The target is a mandelate racemase/muconate lactonizing enzyme C-terminal domain-containing protein from a Poribacteria bacterium.

Target sequence: MGQAVGLPIAQMLGPSQSEVPIAYWSHSFPPKIMRQETEIAIESGFKAHKFKRRAHTDVIDQVECIFEVCPEDYEITIDANCTFGIPERVIEIGRQLQKYPQVKCLESPIDQEDVDGYRQLKDSLGYPLVIHFGSSHPTISLSTDTYDYYVLGSWAPSIMRYANIISSANKPFWMQMGFTGISAVFMAHLAAAIPNASLAHVSLFRLLEHSLLAEPLQISKGKAKVPEKPGFGIEIDMDAIDKYRVA

Starting binder: MVKLTEEDLEEVFEDAVAEAREQGNEIPDSLREKVYEKARELHEKHGFVKTEDLIEFVKKEYPEVWKEAN

Predicted starting complex, target first:
Amino acid sequence: MGQAVGLPIAQMLGPSQSEVPIAYWSHSFPPKIMRQETEIAIESGFKAHKFKRRAHTDVIDQVECIFEVCPEDYEITIDANCTFGIPERVIEIGRQLQKYPQVKCLESPIDQEDVDGYRQLKDSLGYPLVIHFGSSHPTISLSTDTYDYYVLGSWAPSIMRYANIISSANKPFWMQMGFTGISAVFMAHLAAAIPNASLAHVSLFRLLEHSLLAEPLQISKGKAKVPEKPGFGIEIDMDAIDKYRVA
Amino acid sequence: MVKLTEEDLEEVFEDAVAEAREQGNEIPDSLREKVYEKARELHEKHGFVKTEDLIEFVKKEYPEVWKEAN
């Protein structure tokens, strides 16, 4: 569609931004490696960092290592993937996290369907709480006022329908797309056209050896530049496709 | 409290091996199951597993494996 009319896809969706906020993503690493990841993120132009917490990791040590090297305006999201298990554990950890002002929100600290548990967290902690939109029934999650931000990704039945629902509820969200540079560009175009898609977006494409793009997505000062060429504004590296496979 | 998966335990062991190597020592693979058992114990007690606690465990229980590096 965009190439047929000579416009980038984002501009065909309506008024759009030329840049979108983007977060560095790192796996769950021990403290020394987490520090190295943070240095790479800063050198790569990121201002926001999402990392996974695994059940065996000491999240306080992980955060401390980021804190030791990160600037004051760096934003940390902890994605616990439900591994804290119960609200009491999250409250205990959350109180320890308060000395790190860069920690901005907690993603999926416990079972995302546990509305009562999230209410307990909201009453006990000052952190914005994040779930994947649709993990609880949308009517319940939006009406309970216990979830502050949402994650919207490729698993959604209809990305634009969900984006409109979240936006109508005046909730901020970020988008999370898979492992390819192509999906990262798709995400950037969509986010640029959606005002409530205002939080730093996440793509895991940096885990792959090659982005599958002839020209990689440009990142500077925490923003990804939305390609300006018609359509998605990208050229696919067909040699890389033949060499690598991505999810 | 969620339980440690096999993948979690593998990472715990690999982290301990890497740390020991930085200190000039080698944790043999024959201790893998002993380290796993200790990791489960520490996780049940604390909700996480610190690599330094596993190193102290190996130092205390298997001193012949652990050598000071100059």

Every structure and outcome here is a prediction model's view of the interface, and none is a laboratory measurement.

The first mutant is V49->E, in a binder loop where V49 forms a backbone-to-backbone hydrogen bond with the target's H56. By the model's reckoning, it is a far weaker binder than the starting design, and it has no reliable placement on the target. Glutamate could make the same backbone bond, so the likely trouble is a charged side chain in a spot that suits a small, greasy one.

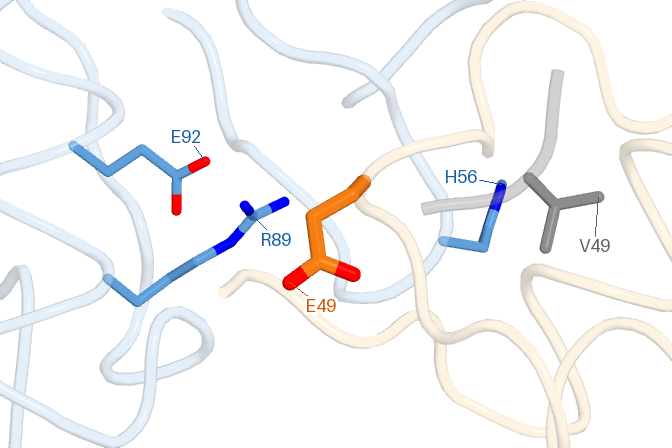
V49->E overlaid on the earlier pose near target H56, R89 and E92, with the old side chain gray, the new one orange and target residues blue. Each close-up shows one of several predicted models, with close polar atoms joined by dashes; the text follows the consensus of the predictions, so the two can differ.

D8->E lengthens a residue on the binder's first helix that forms a salt bridge with target R54 and rests against H56. This mutant is predicted to bind much less tightly than the starting design. The model cannot settle on a pose. The charge is unchanged, which suggests that the carboxylate has to sit at just the distance aspartate gives it.

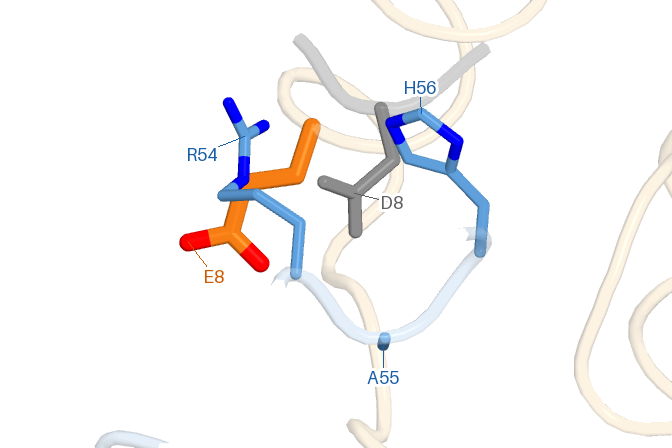
D8->E overlaid on the earlier pose, with target R54, A55 and H56.

The next mutant combines E7->L with D8->E. Binder E7 lies against target R54, the arginine that D8 pairs with beside H56. For this pair, the prediction is much looser binding, again without a trustworthy pose. D8->E does that by itself, so we learn only that the leucine does not rescue it.

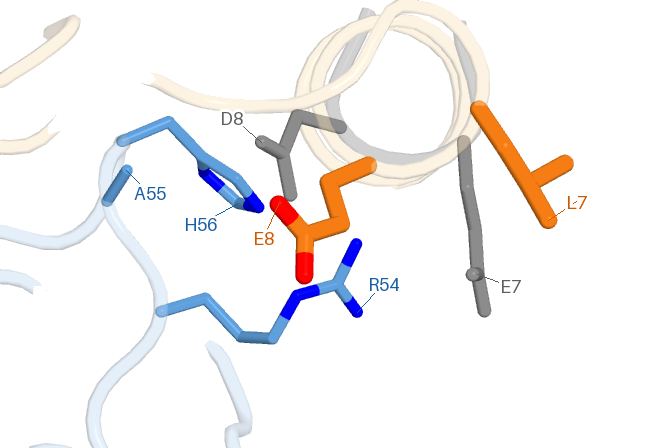
E7->L and D8->E overlaid on the earlier pose, with target R54, A55 and H56.

F48->Y adds a hydroxyl to a binder loop residue whose ring leans on target D58. The model rates this mutant about as good a binder as the starting design, which stays in place. Tyrosine leans on D58 too, so the ring presumably does the work and the hydroxyl adds little.

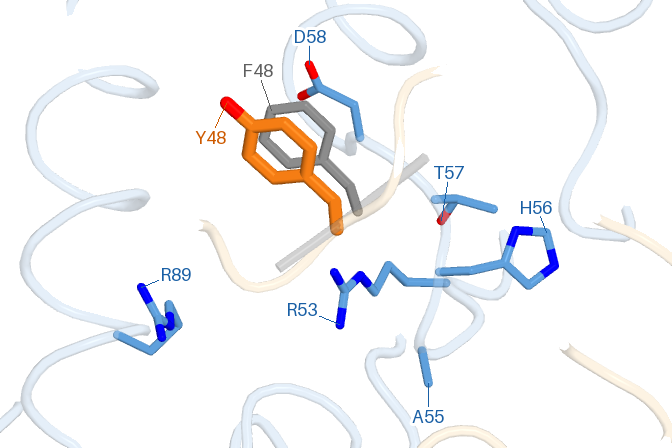
F48->Y with target R53, A55, H56, T57, D58 and R89.

D8->N keeps the size of the binder residue touching target R54 and H56 but removes its charge. Predicted binding is far weaker than for the starting design, and no dependable pose emerges. An amide cannot form the salt bridge to R54. Taken with the glutamate result, this suggests that position 8 needs both the negative charge and the short reach.

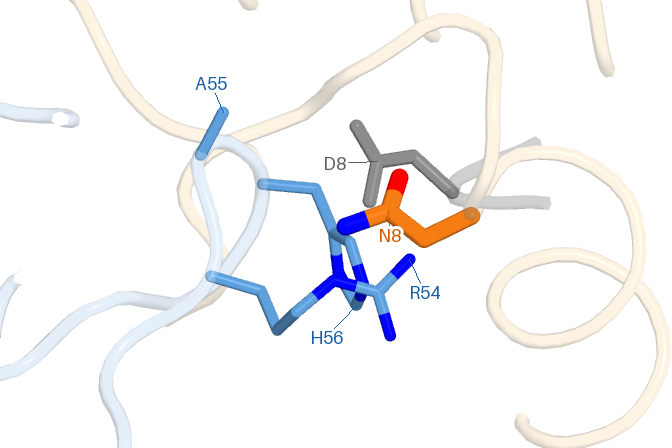
D8->N overlaid on the earlier pose, with target R54, A55 and H56.

A16->L enlarges a residue on the binder's first helix that has no consistent contact with the target. Here the model expects tighter binding, and the mutant becomes the best design so far. Leucine has no consistent target contact either, so the interface does not explain the gain. It may improve the binder's own packing, but that is a guess.

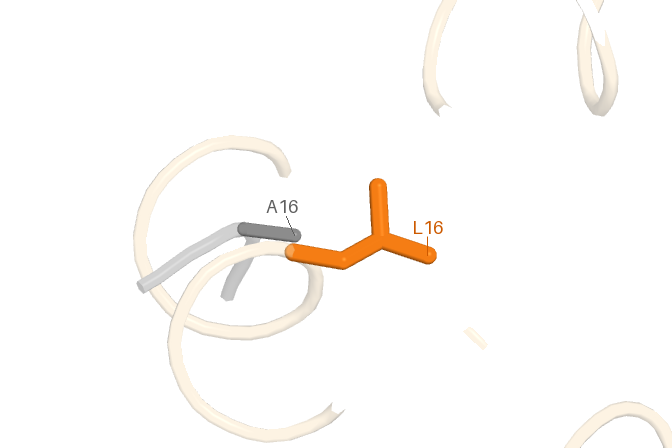
A16->L, with no target residue close enough to be drawn.

With L16 carried forward, G47->P and F48->W change neighbors in the binder loop. The backbone of G47 hydrogen-bonds to target R53, while F48 rests on D58. By the model's estimate, this is a far weaker binder than the best design so far, and its placement is uncertain. Proline restricts the backbone and lacks an amide hydrogen, so it could distort the loop, but this mutant alone cannot separate the two swaps.

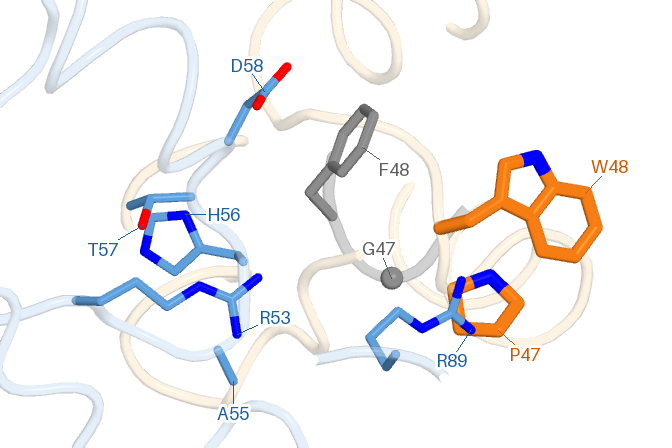
G47->P and F48->W overlaid on the earlier pose, with target R53, H56, D58 and R89 among the residues drawn.

F48->S replaces the binder's ring against target D58 with a small polar group. The mutant is predicted to bind less tightly than the best design so far. Serine still touches D58, and the backbone of binder G47 picks up a hydrogen bond to target R89. Those contacts apparently do not make up for the broad surface of an aromatic ring.

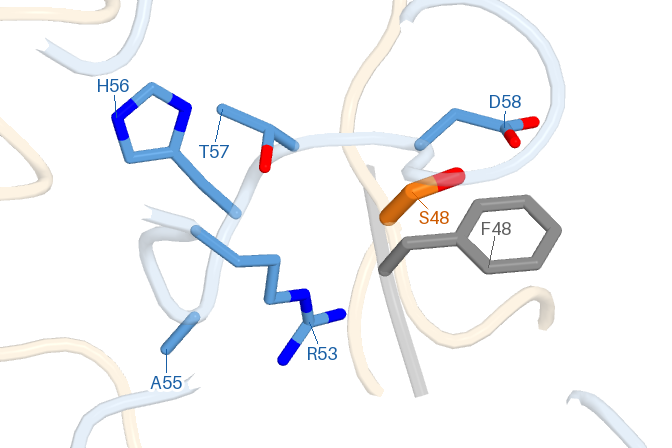
F48->S with target R53, A55, H56, T57 and D58.

H43->W moves to the binder's second helix, where H43 hydrogen-bonds to the backbone of target A55. For this swap, the computed result is looser binding, and it is not kept. Tryptophan preserves the bond to A55 and binder V2 gains contact with target G85, but binder H46 loses its backbone hydrogen bond to target R89. The bulky double ring may shift how this end of the helix sits.

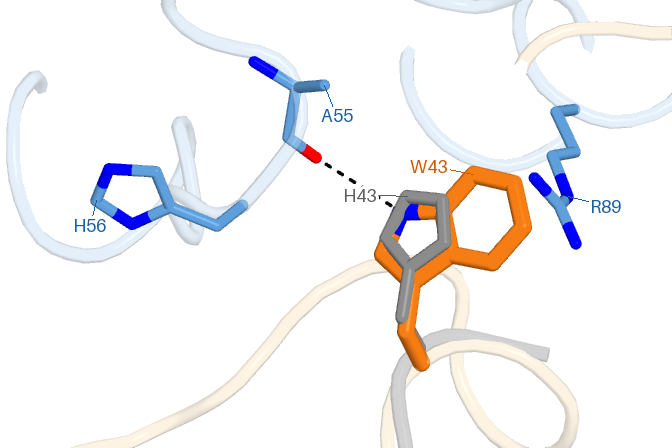
H43->W with target A55, H56 and R89.

D15->W changes a residue on the binder's first helix that only grazes target P30 and H56. The model judges it a stronger binder than the best design so far, and it takes over that role. The tryptophan spreads across target S28, F29, P30, H56 and T57, although binder D8 no longer rests on H56. The likely gain comes from covering a partly hydrophobic patch that the short, charged aspartate left largely unused.

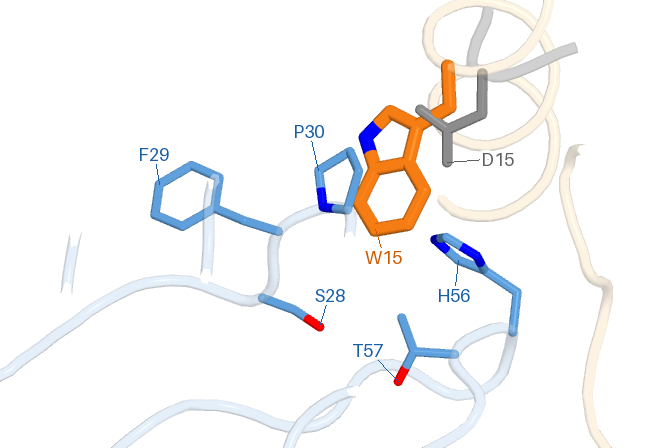
D15->W with target S28, F29, P30, H56 and T57.

On the design carrying W15 and L16, F48->W is now tried alone, at a point where binder F48 touches target T57 and D58. It is expected to bind about as tightly as the best design so far, so phenylalanine stays. Tryptophan contacts only D58, and binder G47 loses its backbone bond to target R53. Since the larger ring is tolerated, proline becomes the likelier culprit in the earlier double swap, though the background differs.

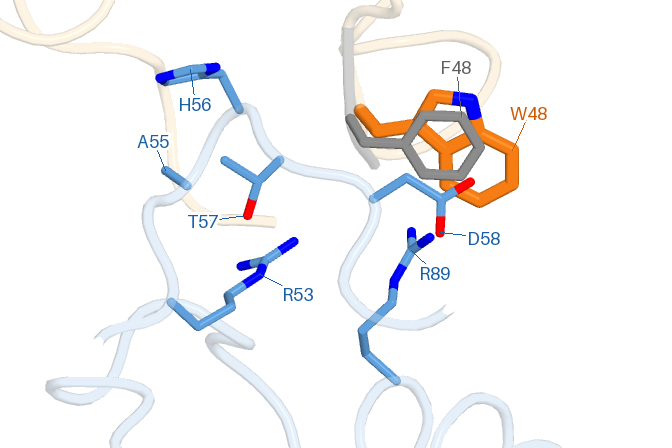
F48->W with target R53, A55, H56, T57, D58 and R89.

E11->Q neutralizes a binder residue that forms a salt bridge with target R54 and both hydrogen-bonds to and lies against H56. Predicted binding is much the same as for the best design so far, and the swap is not adopted. Glutamine gives up the bridge but keeps the H56 interactions. Meanwhile binder D8 touches H56 again, and binder E19 pairs with target K32. The charge at 11 seems dispensable, or at least its loss is offset.

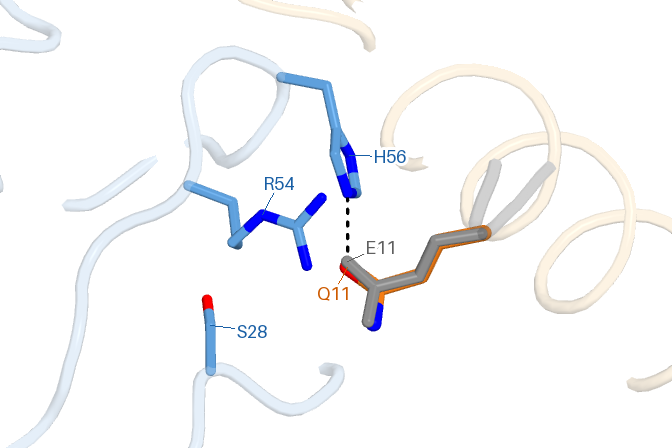
E11->Q with target S28, R54 and H56.

Next, E11->Q is paired with H43->Y. Binder E11 engages target R54 and H56 as before, and binder H43 bonds to the backbone of target A55. By the model's reckoning, this mutant is a stronger binder than the best design so far, and both swaps are carried forward. Q11 holds on to H56 without the R54 bridge, while Y43 trades the hydrogen bond for packing against A55 and H56. The D8 contact with H56 and the E19 bridge to K32 appear again. In the binder's backbone, G47 switches from target R53 to R89, and H46 lets go of R89.

Because E11->Q alone made little difference, the tyrosine probably drives the gain, though it is never tested without Q11. Its single ring may fit against the target's loop in a way that tryptophan's does not.

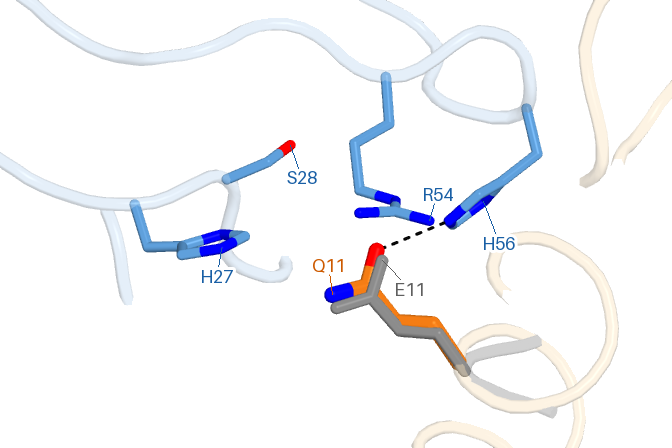
The E11->Q swap of this mutant, with target H27, S28, R54 and H56.

D8->E and E19->G together alter two acids on the binder's first helix. D8 pairs with target R54 and touches H56, and E19 pairs with target K32. The mutant is predicted to bind far less tightly than the best design so far, with no convincing pose. Glycine removes a charge partner and tends to loosen helices, but D8->E was already damaging alone, so we cannot tell what E19->G costs.

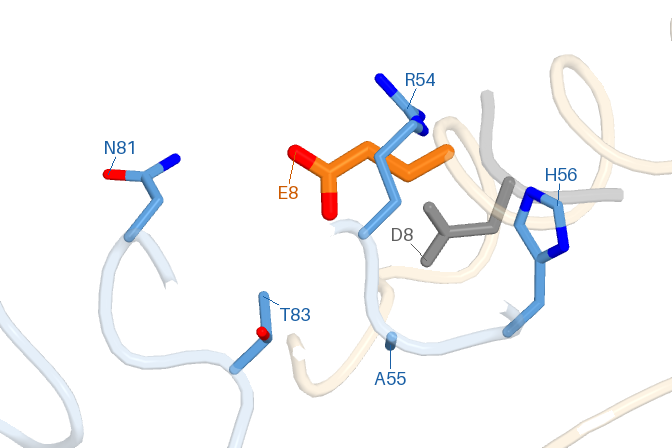
The D8->E swap of this mutant overlaid on the earlier pose, with target R54, A55, H56, N81 and T83.

F48->Y returns, now alongside Q11 and Y43, with binder F48 resting on target D58. The model expects binding much like that of the best design so far, which remains unchanged. Tyrosine keeps the D58 contact, while binder Y43 loses touch with target H56. Once more the ring appears to matter more than the hydroxyl.

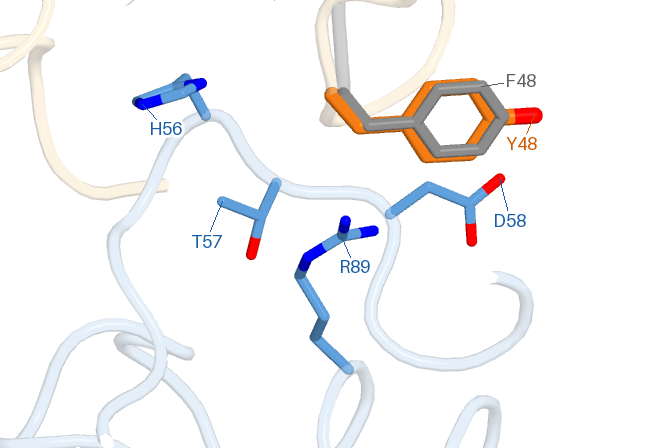
F48->Y with target H56, T57, D58 and R89.

W15->K puts a flexible, positive side chain where the binder's tryptophan covers target S28, F29, P30, H56 and T57. The model makes this a far weaker binder than the best design so far and cannot place it with any certainty. Lysine lacks the flat face that seems to suit this patch. The earlier aspartate lacked it too yet still allowed a pose, so positive charge near the target's basic residues may add to the harm.

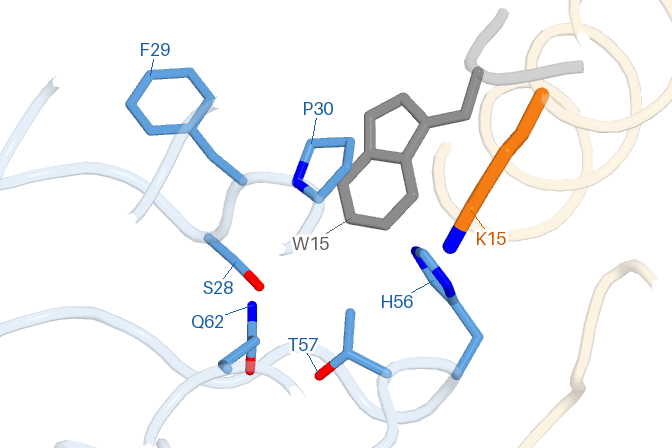
W15->K overlaid on the earlier pose, with target S28, F29, P30, H56, T57 and Q62.

The best design overall carries E11->Q, D15->W, A16->L and H43->Y. It is predicted to bind far better than the starting design, and the model is confident of its interface.

Final binder: MVKLTEEDLEQVFEWLVAEAREQGNEIPDSLREKVYEKARELYEKHGFVKTEDLIEFVKKEYPEVWKEAN

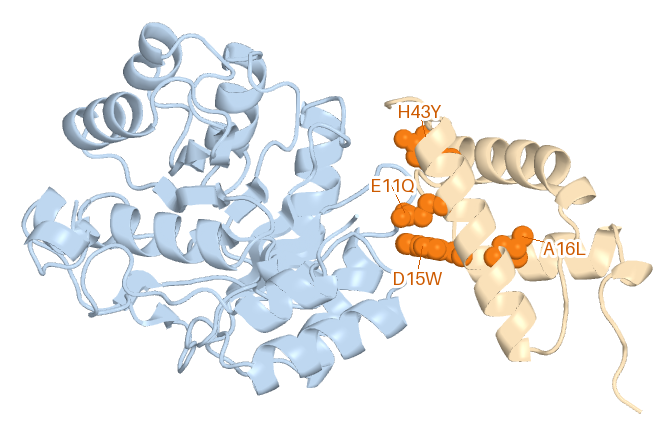
The final complex, with the target pale blue, the binder pale orange and the side chains that differ from the start as orange spheres.

For this target, the predictions favor a binder that surrounds H56 and grips the loop from R54 to D58. Binder L4, D8, Q11, V12, W15, Y43 and V49 all meet that histidine. The clearest preferences are aspartate at 8 to pair with target R54, a broad aromatic at 15 to cover target S28 through P30, and valine over glutamate at 49, where the backbone bonds to H56. Position 48 does about equally well with any of the three aromatics tried, and 11 accepts glutamate or glutamine. Tyrosine is favored at 43, at least with Q11, and leucine at 16 helps without a steady target contact.

Around that center, binder E7 pairs with target R54, binder E19 and E22 with target K32, and binder K50 with target D58, though none is tested alone. The predictions argue against lengthening or neutralizing D8, and against lysine at 15, tryptophan at 43, serine at 48, glutamate at 49 and, probably, proline at 47.